A protein surface built from helices poses a mixed chemical problem: a binder must cover oily side chains without leaving their polar neighbors buried and short of hydrogen bonds. Here the surface belongs to LuxU, a phosphorelay protein from Vibrio vulnificus, and the binder is a 121-residue nanobody. Every structure and binding effect below is computed, not measured.

The target sequence: MELLNQKKIASLTEEIGADNVPVLLEIFLSELESYLKVLCDATYSDKLVYLKDISHALKSSAASFGADALCHFAVEIDTRAKEGDALDETQDVVAMIDRLHQTQQAYLSWQANGF

The starting nanobody: EVQLVESGGGLVQPGGSLRLSCAASGFNPDIINYIGWVRRAPGKGEELVAYINLNFGITDYADSVKGRFTISADISKNTAYLQMNSLRVEDTAVYYCAKVLMGYDGISFHWGQGTLVTVSS

Structure prediction before any mutation:
Amino acid sequence: MELLNQKKIASLTEEIGADNVPVLLEIFLSELESYLKVLCDATYSDKLVYLKDISHALKSSAASFGADALCHFAVEIDTRAKEGDALDETQDVVAMIDRLHQTQQAYLSWQANGF
Amino acid sequence: EVQLVESGGGLVQPGGSLRLSCAASGFNPDIINYIGWVRRAPGKGEELVAYINLNFGITDYADSVKGRFTISADISKNTAYLQMNSLRVEDTAVYYCAKVLMGYDGISFHWGQGTLVTVSS
């Protein structure tokens, strides 16, 4: 499972126009950063509820940007939550934090090389 | 089809305030919905000024407007607002509302017609 689907990223420029890509990327990266801030905040009391909510949202936004590894993990978490399976703050929240970081860094690297 | 209706521009003195509105149909709770403003000053490129994620209420701002501009939304009216305080001459630009829907089938990006904000004595 790729962190970034290169074909999907390339086609994004053709679909929405080159002038709009920096705007969309900035928006998506800010979404990821906001999720990271909440999940990393030791004082936040409802991280598993938050994880469920952002995983539902990330299914669509990560798919749109070709963030396939993040999308796949979000689908897994969303499915487990809907089926009533237990989520684990030590494992699942940490795994999402790691995936969000990896995805964010991949886009920053792509931005530096491909704009 | 998404329709965008912008309003609230005009002429204002430095230090004054304006409130822009963007009524944007097409909110879909099953996908990610953003509304924001991009501005284009004469002879300059585009700058993303502010945006709000309607699903979570997450906001962000350009450094040039932080502390002076506030974005908000009323989802029941499909409307976003940009409150612009402490306006400066360099805020003079055409402000375009943008709506972004991020779904499984891709991204739809919609622009308004633009509203002129002029900050001058």

Numbering runs sequentially along each chain rather than following an antibody scheme. Target residues are introduced with "LuxU" or "target"; all others belong to the nanobody, whose binding loops are CDR1, CDR2 and CDR3. Each design is made from, and compared with, the best design so far.

With I107Q, the binder ends up with worse predicted binding. In CDR3, I107 lies against target L12, L24 and S64, a largely nonpolar patch. A polar amide plausibly suits that patch poorly, though the mutant yields no reliable structure in which to check. I107 stays.

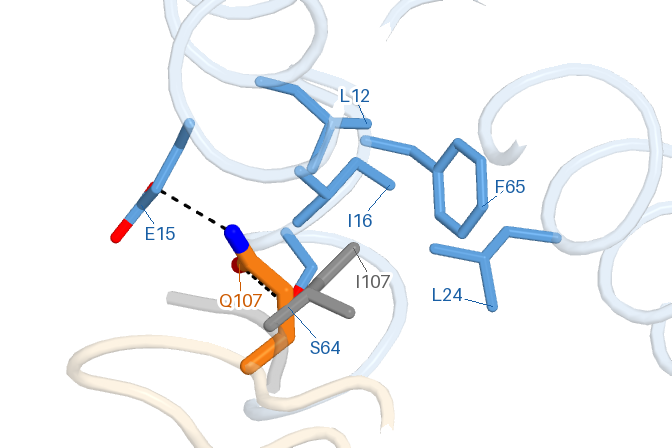
I107Q near target L12, L24 and S64, with the old side chain gray, the new one orange and target residues blue. The close-ups each come from a single predicted structure, whose polar contacts are dashed; only those that persist from model to model count as bonds in the text.

The pairing of V100L/Y104D with LuxU is predicted to be unfavorable. Both positions are in CDR3, where V100 touches target L24 and Y104 rests on target K59 and S60. Leucine may crowd its site, or aspartate may give up the ring's packing, but the complex is too uncertain to say. Neither mutation is kept.

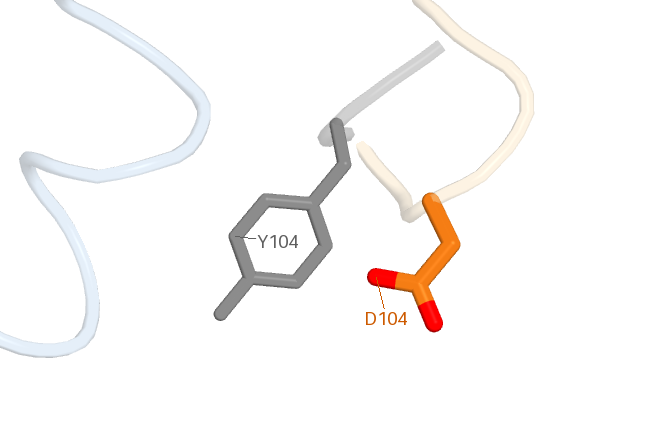
Y104D, with the old binder laid onto the new pose and no target residue close enough to draw.

In the presence of Y34N/Y104H, modelled binding appears diminished. Y34, in CDR1, uses both sides of tyrosine's chemistry, packing against target I27 and hydrogen bonding to target E31. Asparagine probably lacks the reach for both jobs, but Y104 changes too, and the mutant cannot be placed reliably. The starting design stands.

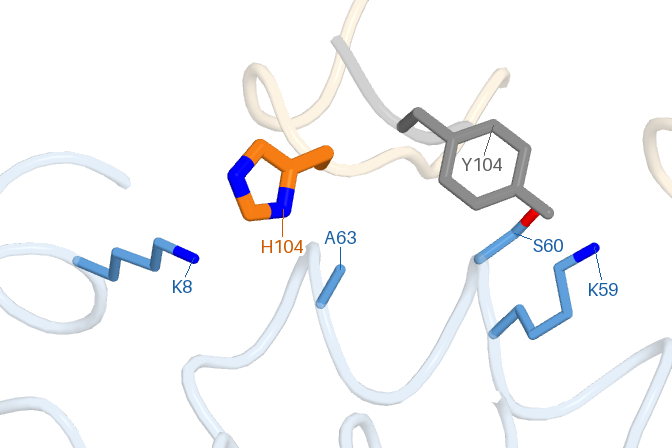
Y104H beside target K8, K59, S60 and A63.

Here I32S/Y104D keeps predicted binding roughly steady. In CDR1, I32 touches target A57; serine instead hydrogen bonds to that residue's backbone and to target S60. D104 holds no lasting contact. The new bonds may offset the lost tyrosine packing, but the tie leaves the starting design in place.

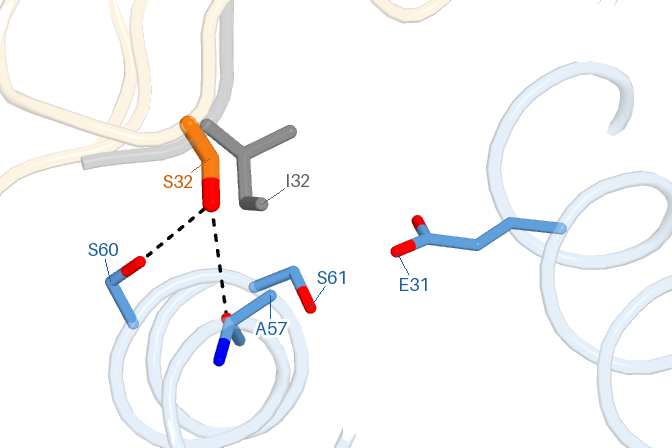
I32S among target E31, A57, S60 and S61.

Once I32V is introduced, the binder is predicted to hold LuxU far more tightly. Valine, one carbon smaller, keeps the contact with target A57 and adds target S61, while N53 in CDR2 gains packing against target E31. The shorter side chain may let the loop settle closer to the helix. This becomes the best design so far.

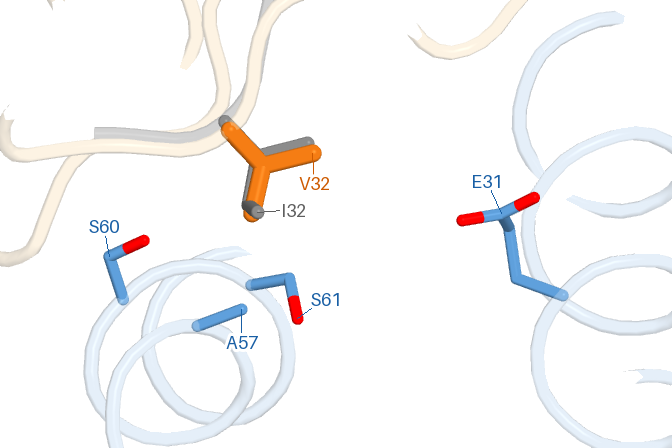
I32V among target E31, A57, S60 and S61.

The model's output for Y104I is impaired binding. In the best design so far, the tyrosine lies against target K59 and A63, whereas isoleucine touches only target S60. A branched side chain seems a poor substitute for the flat ring here, and Y104 remains.

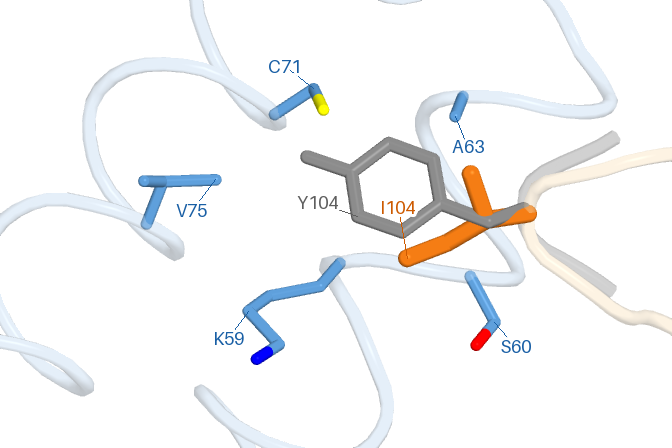
Y104I near target K59, S60 and A63.

As for N53R/F109N, the binder ends up binding far worse in the prediction. N53 hydrogen bonds to and packs against target E31, and F109 in CDR3 covers target N20 and V23. No dependable pose emerges for the mutant. Arginine's bulk, the loss of phenylalanine's oily surface, or both could be responsible. The pair is dropped.

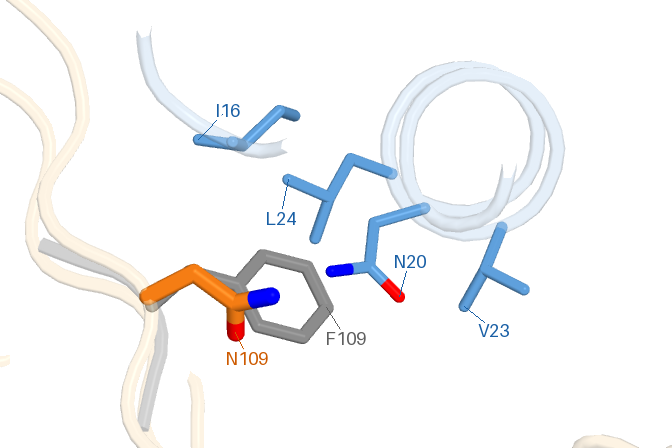
F109N near target I16, N20, V23 and L24.

F56L/M102P is computed to be probably unfavorable for binding LuxU. In CDR2, leucine keeps the contacts of F56 with target Y35, D53 and I54 but loses target A57. In CDR3, proline retains the contact with target S61 and the backbone hydrogen bond to target S60, but lacks methionine's reach to target L24 and F65. I107 picks up the latter, perhaps without making up the loss. The design is set aside.

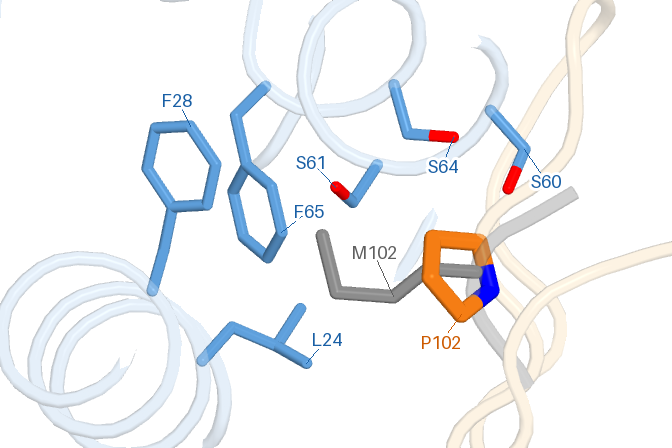
M102P near target L24, S60, S61 and F65.

With V32I/Y104W present, predicted binding appears greatly diminished. Isoleucine gives up target S61, and M102 loses target F65, while tryptophan touches the same residues as tyrosine did. Since I32V alone helped so much, its reversal is the likelier culprit. V32 and Y104 stay.

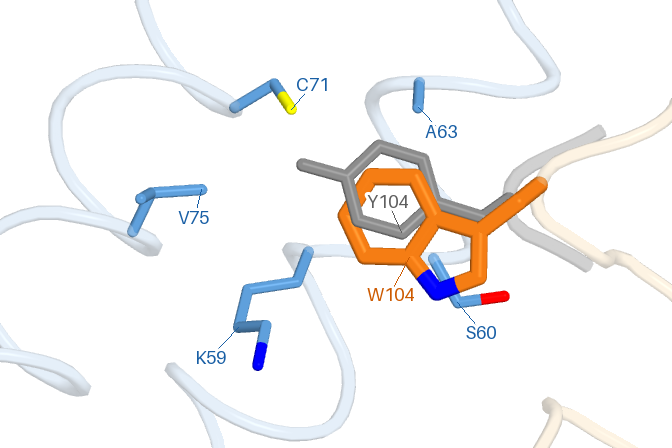
Y104W near target K59, S60 and A63.

Here N28S lowers computed binding. Neither side chain at this CDR1 position holds a lasting contact with LuxU, so direct contacts do not explain the result. Elsewhere Y34, L48 and Y51 lose packing against target E31, E26 and S30, respectively, which suggests an indirect effect through loop shape. N28 is retained.

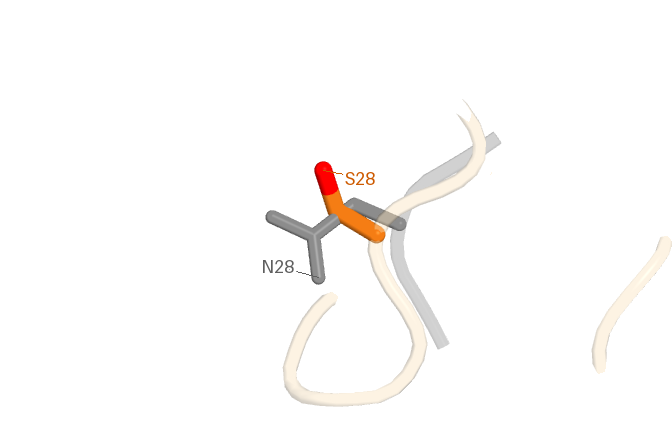
N28S, with no target residue close enough to draw.

Once Y104W/I107V is in place, the binder is expected to bind about as before. Tryptophan leaves target K59 and A63 and only grazes target S60. Valine keeps target L12 and trades target L24 and S64 for target I16 and a backbone hydrogen bond to target E15. Gains and losses may cancel, and the best design so far is unchanged.

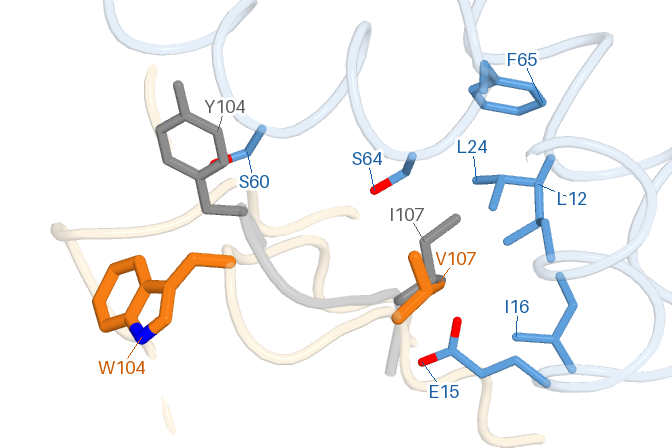
I107V and Y104W with target L12, E15, I16 and S60.

For F56L/L101E, the model returns improved binding. L56 still touches target Y35 and D53 but lets go of target I54 and A57, and CDR3 position 101 has no stable contact before or after. The contacts therefore do not explain the gain; glutamate might simply suit a position outside the interface better than leucine. Both mutations are carried forward alongside I32V.

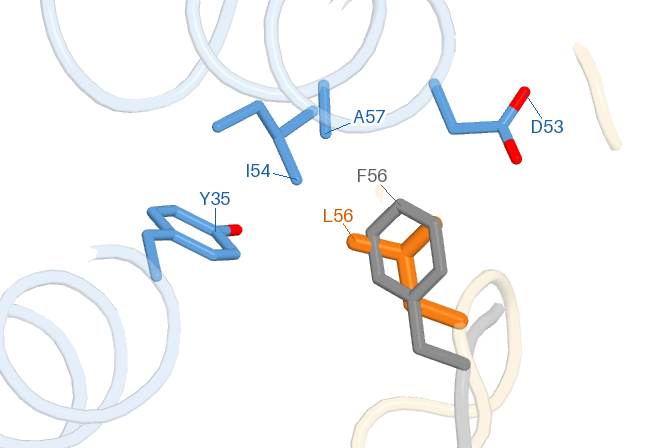
F56L beside target Y35, D53, I54 and A57.

With N53Y, the binder ends up with far worse predicted binding. The asparagine packs against target E31 and hydrogen bonds to it, while the tyrosine variant has no trustworthy pose. Arginine here also accompanied a large loss, so the site may have room only for a compact partner. N53 stays.

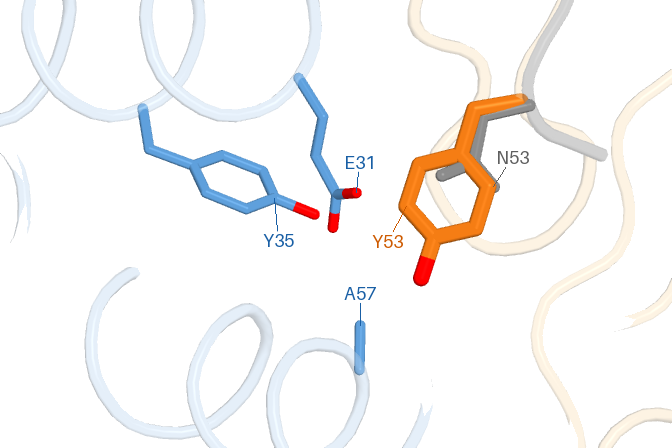
N53Y beside target E31, Y35 and A57.

Y51W/I58N has essentially no predicted effect on binding to LuxU. In CDR2, tryptophan reproduces the packing of Y51 against target I27, S30 and E31, along with its hydrogen bond to target S30. Position 58 exchanges packing against target Y35 for a hydrogen bond to target E31. This looks like an even trade, and it is not kept.

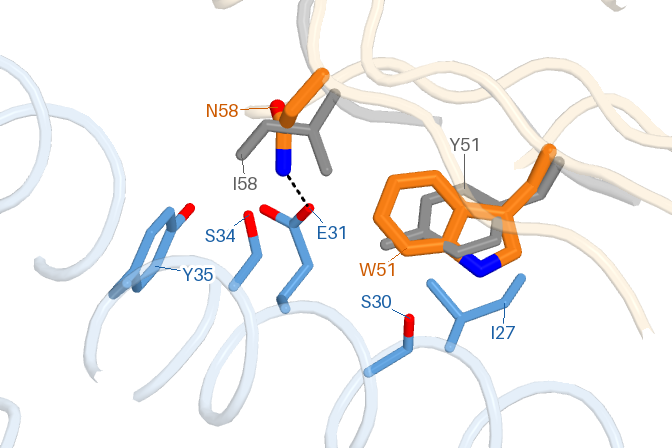
Y51W and I58N near target I27, S30, E31 and Y35.

In the presence of Y51V/M102L, modelled binding appears enhanced. Valine keeps only target I27. Leucine gives up target L24 but lies against target S61, S64 and F65, with a backbone hydrogen bond to target S60. The whole pose shifts: Y34 releases target E31, I31 in CDR1 meets target S60, and V32 engages target S60 and S61. The pair seems to favor a seat closer to this serine-rich stretch, though neither mutation can be credited alone. Both join the best design so far.

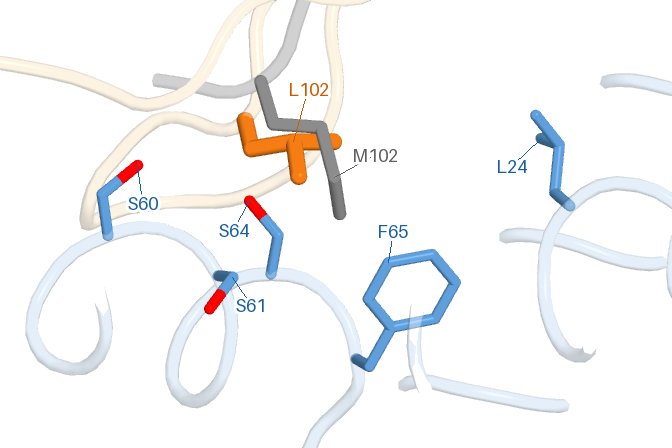
M102L among target L24, S60, S61, S64 and F65.

Here I31G/L102P sharply lowers predicted binding. Glycine loses the contact with target S60, proline retains only target S61, and V32 loses its backbone hydrogen bond to target S60. Glycine has no side chain to pack, and proline constrains the backbone, so together they may unseat both loops. Neither is kept.

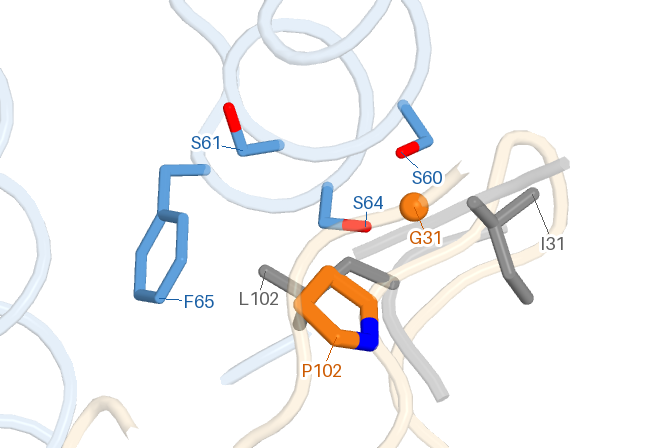
L102P and I31G near target S60, S61, S64 and F65.

Once V51Y/I107V is introduced, the binder is predicted to hold LuxU more loosely. Tyrosine regains target S30 and E31, and valine at 107 leaves target S64 and F65 for target E15 and I16. The pose shifts, taking I31 and V32 off target S60. The restored contacts may be worth less than those surrendered. V51 and I107 remain.

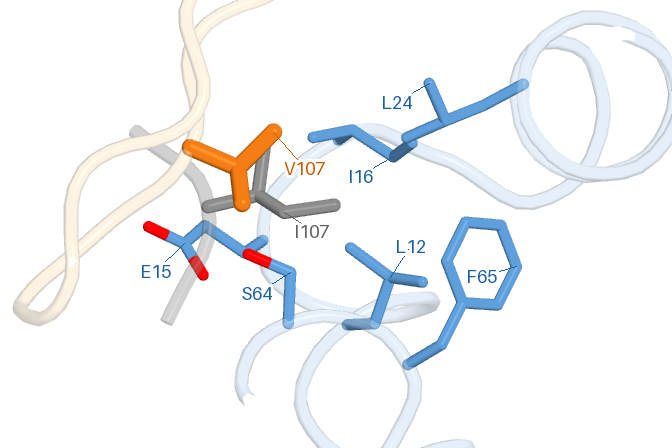
I107V near target L12, E15, I16, S64 and F65.

The model's output for L102Y/I107H is severely impaired binding. Tyrosine leaves target S61 and F65 for target K8 and A63, with a backbone hydrogen bond to target S64. Histidine merely brushes target E15, where isoleucine covered target L12, S64 and F65. These more polar rings probably fit poorly around target F65, and the pair is discarded.

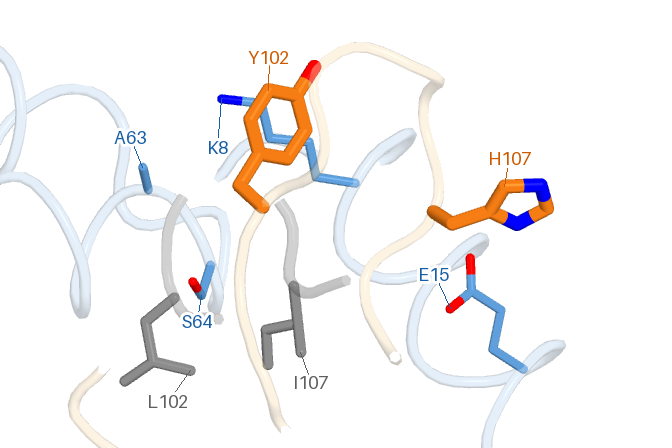
L102Y and I107H near target K8, E15, A63 and S64, with the old binder laid onto the new pose.

As for V32G, the binder ends up binding worse in the prediction. Valine touches target A57 and S61 and makes a backbone hydrogen bond to target S60. Glycine maintains none of this, and L102 also slips off target F65. Trimming isoleucine to valine helps, but removing the side chain apparently goes too far. V32 stays.

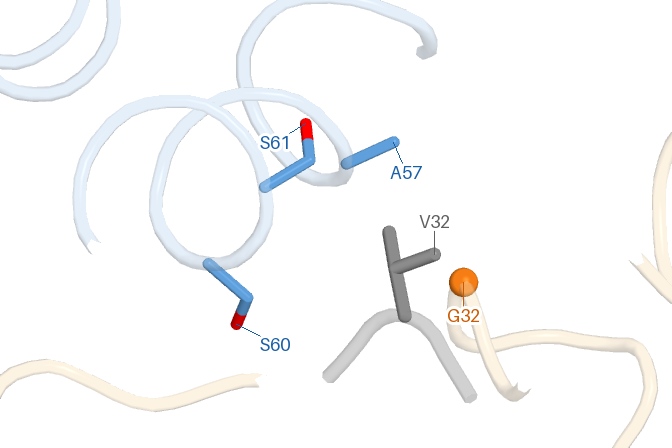
V32G beside target A57, S60 and S61.

The best design overall carries I32V/Y51V/F56L/L101E/M102L. It is predicted to bind far better than the start, with a confidently modelled interface.

Its sequence: EVQLVESGGGLVQPGGSLRLSCAASGFNPDIVNYIGWVRRAPGKGEELVAVINLNLGITDYADSVKGRFTISADISKNTAYLQMNSLRVEDTAVYYCAKVELGYDGISFHWGQGTLVTVSS

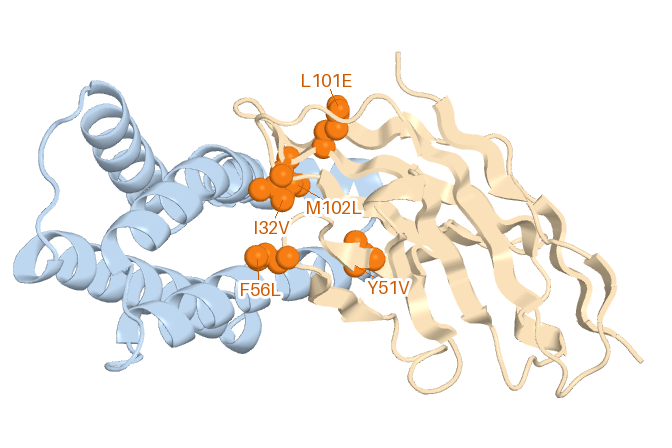
The whole final complex, with LuxU pale blue, the nanobody pale orange and side chains that differ from the start as orange spheres.

The predictions favor a binder that sits closely against the LuxU helix running from H56 to F65. Backbone hydrogen bonds serve its polar groups: V32 and L102 bond to target S60, and G103 to target S64. Moderately sized aliphatic side chains supply the packing, most clearly valine at 32, together with isoleucine at 31 and 107 and leucine at 102. The rings of Y34 and F109 cover the neighboring oily surface, which includes target L12, I16, L24 and I27. Position 53 favors its compact asparagine, and no design replacing Y104 improves on it. V51, L56 and E101 belong to the favored set, although, like L102, they are supported only as parts of pairs.

The predictions argue against bulk at 53, polar side chains at 107, and glycine or isoleucine at 32. On the weaker evidence of paired mutations, they also disfavor proline or tyrosine at 102, glycine at 31, and losing the rings at 34 and 109. Even a loop residue with no lasting target contact, such as N28, can be costly to change.